The target is the group II intron maturase-specific domain-containing protein from Alteromonas mediterranea, possibly just one domain of it.

Target sequence (its residues carry no prefix below): MFMNSELATNDIRRAIDAAIGRYHNNPIKLGATHVDGWGDHFKKLRGVWYRLCPLDGWVKARKFEVLYGDFKKL

Starting antibody Fv (H: for heavy, L: for light, each numbered sequentially): VH: EVKLEESGGGLVQPGGSMKLSCVASGFTSHKIVINWVRQSPEKGLEWVAEIRPQIPTDVTYYAESVKGRFTISSDKSKRSVYLQMNNLRAEDTGIYFCSLLEYDFLYWGQGTLVTVSS VL: QAVVTQESALTTSPGETVTLTCRSSTGASLGDYIINWVQEKPDHLFTGLIGGTSNRQPGVPARFSGSLIGDKAALTITGAQTDDEAIYFCALVGKNTSVFGGGTKLTVL

Nothing here was measured, and all structures and effects on binding are computed predictions.

## Variant 1: H:F27Y

H:Phe27, in CDR-H1, only grazed Glu6. The H:F27Y mutant should bind the target about as well as the running best, at this point the starting design. The tyrosine made no lasting contact, so its added hydroxyl probably had nothing to contribute.

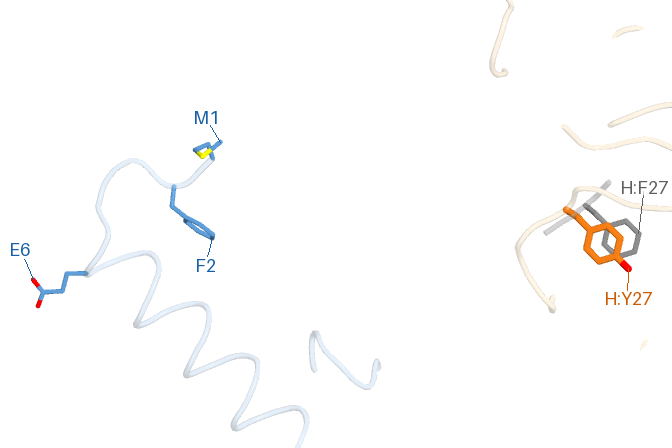
H:F27Y near Met1, Phe2 and Glu6, with the old side chain in gray, the new one in orange and target residues in blue. The close-ups each come from a single predicted structure, whose polar contacts are dashed; only those that persist from model to model count as bonds in the text.

## Variant 2: H:K31M

H:Lys31, also in CDR-H1, formed salt bridges with Asp36, Asp40 and Glu65 and lay against Trp38 and Phe64, with the like-charged Arg51 nearby. Once H:K31M was made, the predicted interaction was undermined. No reliable binding arrangement emerged. Methionine is similarly long and flexible but uncharged, so it probably left the acidic cluster without a partner.

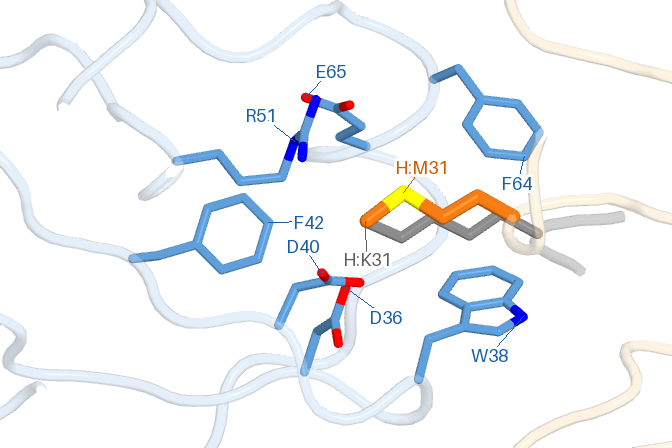
H:K31M among Asp36, Trp38, Asp40, Phe64 and Glu65.

## Variant 3: H:K31W

This swap put tryptophan in place of the same salt-bridging lysine. Predicted affinity fell, and the binder could not be placed with any certainty. An indole might suit Trp38 and Phe64, but it is bulky and likely a poor substitute for an amine among carboxylates.

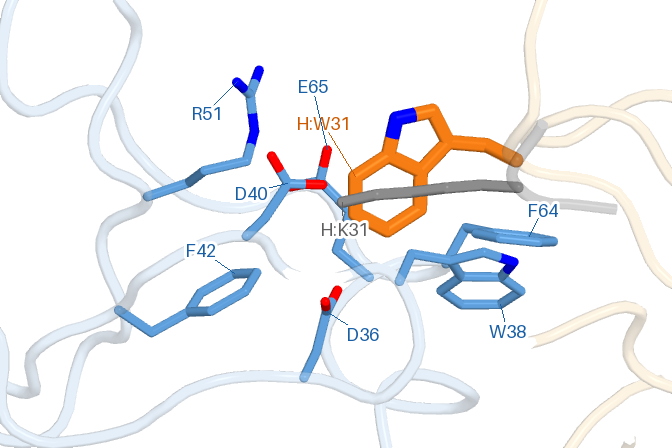
H:K31W beside Asp36, Trp38, Asp40, Phe64 and Glu65.

## Variant 4: H:K31I + L:G94Y

H:Lys31 and its salt bridges gave way to isoleucine, while L:Gly94 in CDR-L3, whose backbone hydrogen-bonded to Tyr68, became tyrosine. The double mutant should bind less avidly than the running best. Again there was no dependable model of the complex. Isoleucine cannot satisfy acidic side chains, and a ring replacing glycine could crowd the loop, so either swap may have been responsible.

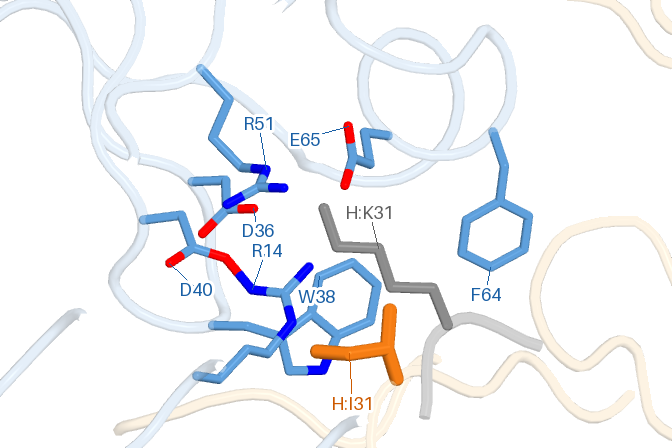
H:K31I with Asp36, Trp38, Asp40, Phe64 and Glu65.

## Variant 5: H:R52D

H:Arg52, in CDR-H2, rested against Tyr68 and formed a salt bridge with Asp70. With H:R52D, the modelled interaction was weakened, and the binding geometry became uncertain. Aspartate probably repelled Asp70 while being too short to cover the Tyr68 ring.

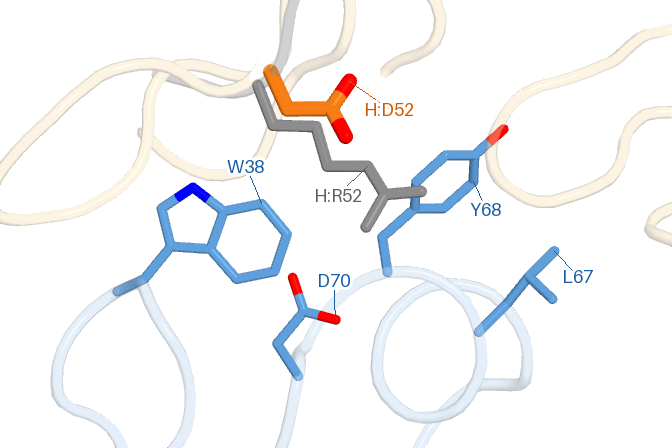
H:R52D near Trp38, Leu67, Tyr68 and Asp70.

## Variant 6: H:K31Y + L:Y33V

Tyrosine replaced H:Lys31 at the acidic cluster, and valine replaced L:Tyr33 in CDR-L1, whose backbone hydrogen-bonded to Lys63. Predicted affinity held roughly steady.

H:Tyr31 hydrogen-bonded to Asp36 and Asp40 and nestled against Trp38, Phe64 and Glu65, while L:Val33 kept the backbone bond. Elsewhere, H:Val59 met Asp70 and H:Tyr103 reached Phe64 and Glu65, but L:Gly94 lost its bond to Tyr68. A well-placed hydroxyl may partly stand in for the lysine's amine, though the second swap clouds that reading. Neither was kept.

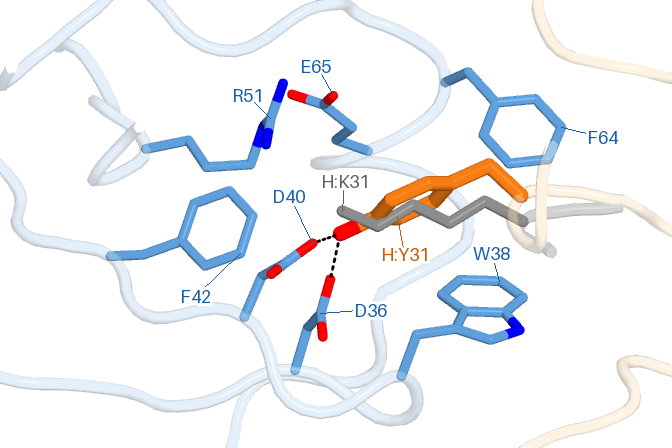
H:K31Y facing Asp36, Trp38, Asp40, Phe64 and Glu65.

## Variant 7: H:R52Y

H:Arg52, the partner of Tyr68 and Asp70, became tyrosine. The H:R52Y mutant should bind the target more avidly than the running best, and it took over that role.

The new ring contacted both Trp38 and Tyr68, and its hydroxyl hydrogen-bonded to Asp70. L:Lys95 also settled against Tyr68, while H:Lys31 lost some packing with Asp40. In this setting, broader aromatic contact plausibly made up for the lost salt bridge.

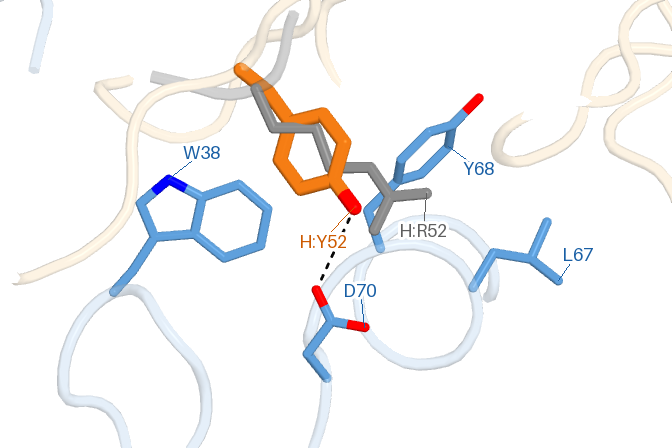
H:R52Y with Trp38, Leu67, Tyr68 and Asp70.

## Variant 8: H:R52Y background, L:V93Y

L:Val93, in CDR-L3, made only glancing contact with Leu67 and Tyr68. Once L:V93Y was made, the predicted interaction stayed about as in the running best. The tyrosine was equally peripheral, suggesting that its bulk went unused. H:Tyr103 gained contact with Glu65 and H:Asp104 a salt bridge with Arg62, without evident benefit, and the swap was dropped.

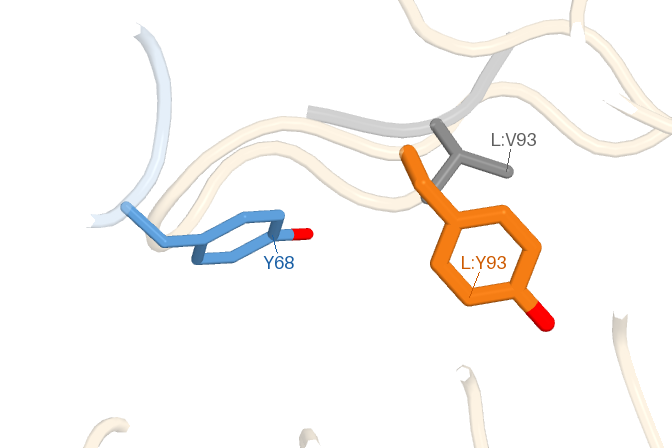
L:V93Y next to Tyr68.

## Variant 9: L:I34W

L:Ile34, in CDR-L1, sat against Lys63, Phe64 and Leu67 on a target helix. With tryptophan there, predicted affinity fell.

The indole kept those contacts and added Tyr68. However, the backbone hydrogen bonds from L:Gly31 and L:Tyr33 to Lys63, and from L:Gly94 to Tyr68, disappeared. The larger side chain probably propped the light-chain loops away from the helix, costing more than it added.

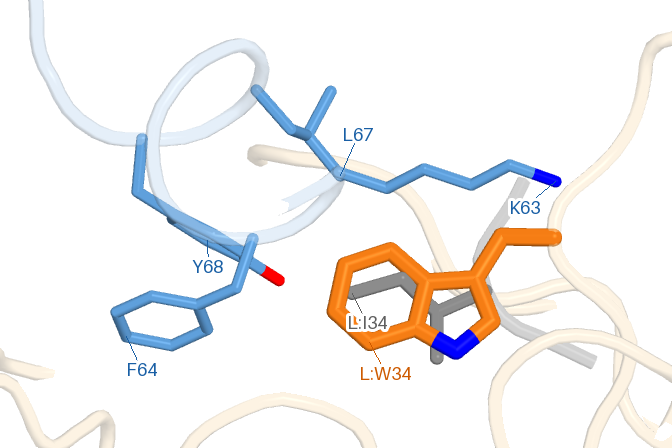
L:I34W against Lys63, Phe64, Leu67 and Tyr68.

## Variant 10: H:Y103T + L:Y33N

H:Tyr103, in CDR-H3, lay against Arg62 and Phe64, and L:Tyr33 made its backbone bond to Lys63. The H:Y103T + L:Y33N mutant should bind less avidly than the running best.

The threonine hardly reached its former partners, and the asparagine only brushed Lys63 and Leu67, without the backbone bond. Both sites lost contact, so either could account for the decline.

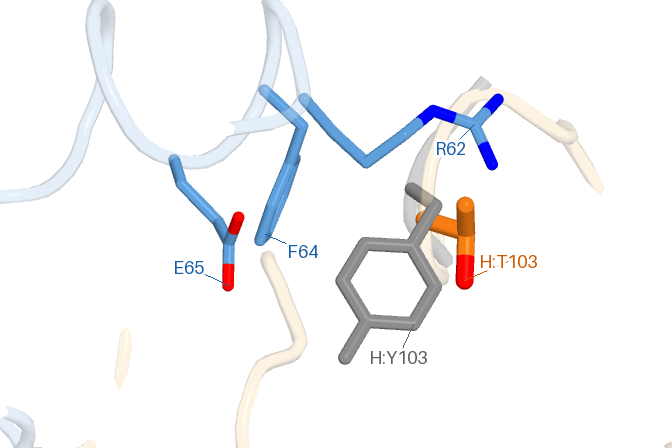
H:Y103T near Arg62, Phe64 and Glu65.

## Variant 11: L:G31D + L:V93L

L:Gly31, in CDR-L1, hydrogen-bonded to Lys63 through its backbone, and L:Val93 skimmed Leu67 and Tyr68. Once L:G31D + L:V93L was made, the predicted interaction was strengthened, and this became the running best.

L:Asp31 kept the same backbone bond and L:Leu93 stayed peripheral, so the contacts do not explain the gain. A negative charge near Lys63 could help, although no salt bridge appeared, and neither swap was tested alone.

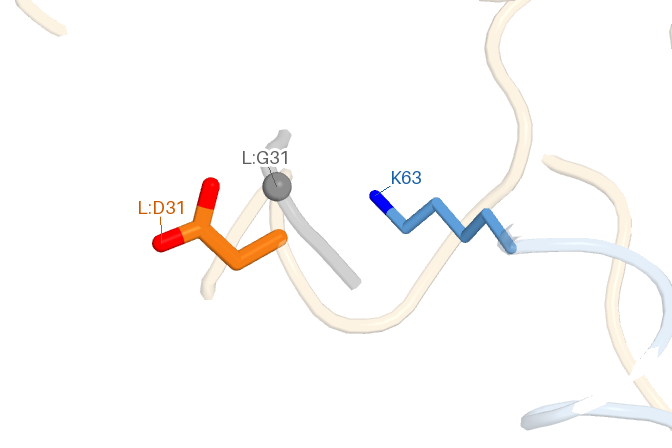
L:G31D beside Lys63.

## Variant 12: H:K31Y + L:Y33W

H:Lys31, still paired with the acidic cluster, again became tyrosine, this time with tryptophan replacing L:Tyr33 near Lys63. Predicted affinity fell sharply.

H:Tyr31 hydrogen-bonded to Asp36 and Asp40 as in variant 6, and L:Trp33 kept the backbone bond, but the binder shifted on the target. The bulky tryptophan is one suspect. The background had also changed since variant 6, however, and the tyrosine may have been less welcome in it.

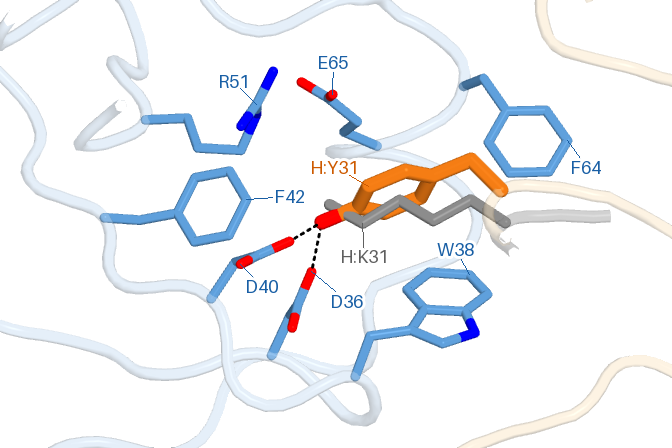
H:K31Y among Asp36, Trp38, Asp40, Phe64 and Glu65.

## Variant 13: H:Q54K

H:Gln54, in CDR-H2, lay along Gly37 and Trp38 and hydrogen-bonded to the backbone of Tyr68. The H:Q54K mutant should bind less avidly than the running best.

Lysine kept these contacts and added a hydrogen bond to the Gly69 backbone and a salt bridge with Asp70, so the contacts alone would suggest the opposite. Perhaps stripping water from a charged amine cost more than the new bonds repaid.

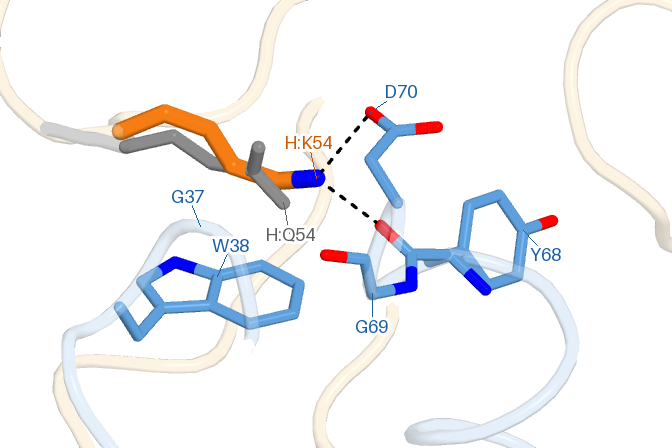
H:Q54K with Gly37, Trp38, Tyr68, Gly69 and Asp70.

## Variant 14: H:L101V

H:Leu101, in CDR-H3, spanned the rings of Phe64 and Tyr68. Once it was shortened to valine, the modelled interaction was undermined.

Valine touched Phe64 but no longer Tyr68, and the L:Gly94 bond to Tyr68 also went, although L:Lys95 gained contact with Leu67. Leucine's extra reach probably helped hold Tyr68 in place between the chains.

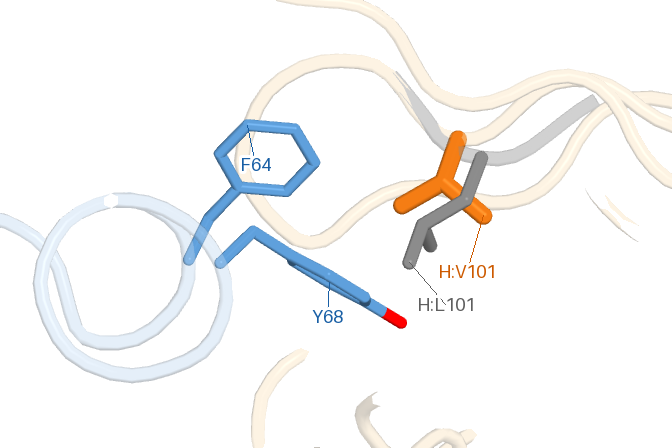
H:L101V facing Phe64 and Tyr68.

## Variant 15: H:V33F

H:Val33, in CDR-H1, was tucked against the same Phe64 and Tyr68. With phenylalanine there, predicted affinity dropped steeply, and no trustworthy placement of the binder remained. The chemistry suits aromatic neighbors, so size is the likelier problem: valine may already have filled the available space.

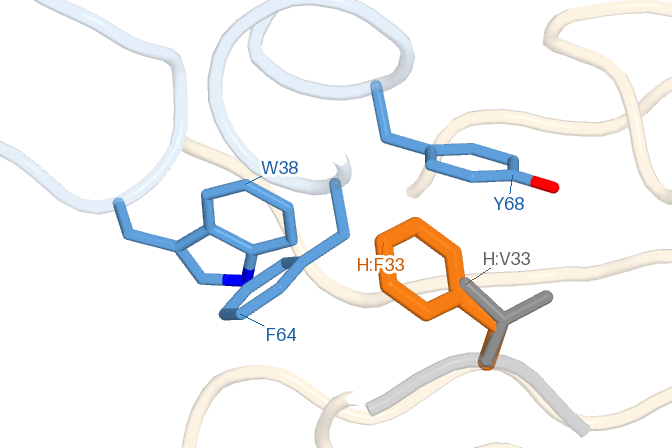
H:V33F near Trp38, Phe64 and Tyr68.

## Variant 16: H:L100I + L:Y33F

H:Leu100, in CDR-H3, had no persistent target contact, and L:Tyr33 bonded to Lys63 through its backbone. The H:L100I + L:Y33F mutant should bind much as the running best does. The isoleucine stayed off the target and the phenylalanine kept the backbone bond, suggesting that the hydroxyl of L:Tyr33 mattered little. Neither swap was retained.

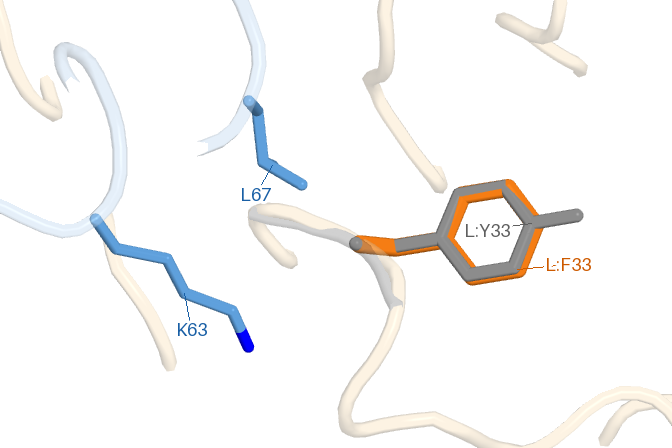
L:Y33F beside Lys63 and Leu67.

## Variant 17: H:Y52R

In the running best, H:Tyr52 still leaned on Trp38 and Tyr68 but no longer hydrogen-bonded to Asp70. Once H:Y52R restored the original arginine, the predicted interaction was strengthened, and the swap was kept.

Arginine covered Tyr68 and regained its salt bridge with Asp70. H:Gln54 also hydrogen-bonded to Asp70, and the L:Leu93 backbone to Tyr68. L:Lys95 gave up Tyr68 and its own salt bridge with Asp70, turning to Leu67. Since the opposite swap helped in variant 7, the preference apparently depended on the light-chain changes made in between.

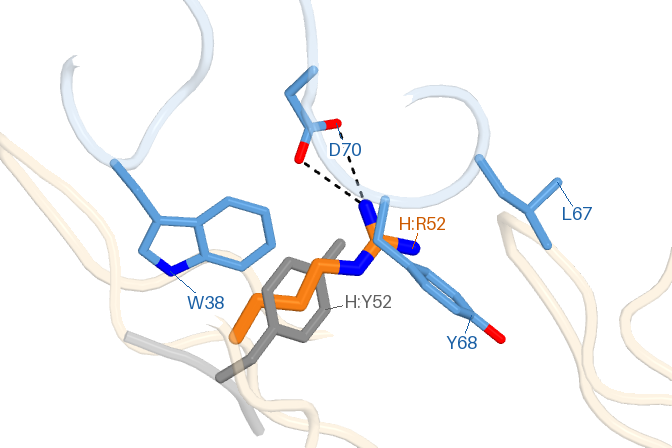
H:Y52R with Trp38, Leu67, Tyr68 and Asp70.

## The overall best design

Variant 17 was the best overall, differing from the start only by L:G31D + L:V93L. It was predicted to bind far better than the starting design, with moderate confidence in the modelled interface.

Final sequence: VH: EVKLEESGGGLVQPGGSMKLSCVASGFTSHKIVINWVRQSPEKGLEWVAEIRPQIPTDVTYYAESVKGRFTISSDKSKRSVYLQMNNLRAEDTGIYFCSLLEYDFLYWGQGTLVTVSS VL: QAVVTQESALTTSPGETVTLTCRSSTGASLDDYIINWVQEKPDHLFTGLIGGTSNRQPGVPARFSGSLIGDKAALTITGAQTDDEAIYFCALLGKNTSVFGGGTKLTVL

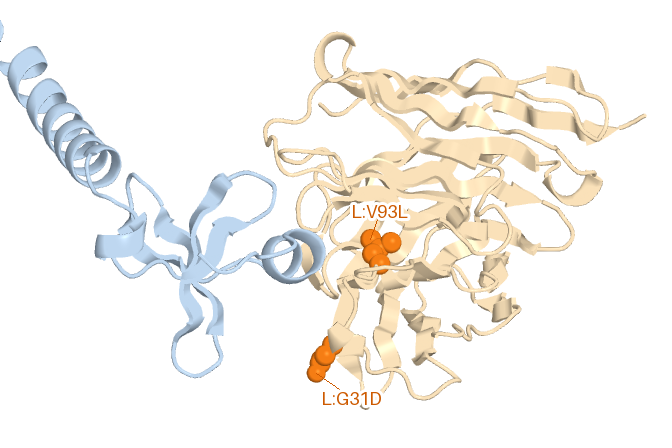
The final complex, with the target in pale blue, the binder in pale orange and side chains that differ from the start as orange spheres.

## What this target wants

The predictions favor closely fitted aliphatic side chains against the helix carrying Phe64, Leu67 and Tyr68: H:Val33, H:Leu101 and L:Ile34. Aromatic replacements for H:Val33 or L:Ile34 were unfavorable, as was shortening H:Leu101. H:Tyr103 covered Arg62 and Phe64 and seems worth keeping, though it was never changed alone.

At the acidic cluster of Asp36, Asp40 and Glu65, the models favor H:Lys31. Methionine and tryptophan did poorly there, and tyrosine was tolerated in only one pairing. Beside Tyr68 and Asp70, they favor a large hydrogen-bond donor at H:52, either arginine or tyrosine depending on the light chain, and disfavor aspartate. Next to Gly37 and Trp38, neutral H:Gln54 was preferred to lysine despite the salt bridge on offer.

Finally, the predictions favor carrying L:Asp31 and L:Leu93 together and preserving the light chain's backbone bonds to Lys63 and Tyr68. Added contacts were no guarantee of better predicted binding, especially when they came at the expense of those bonds.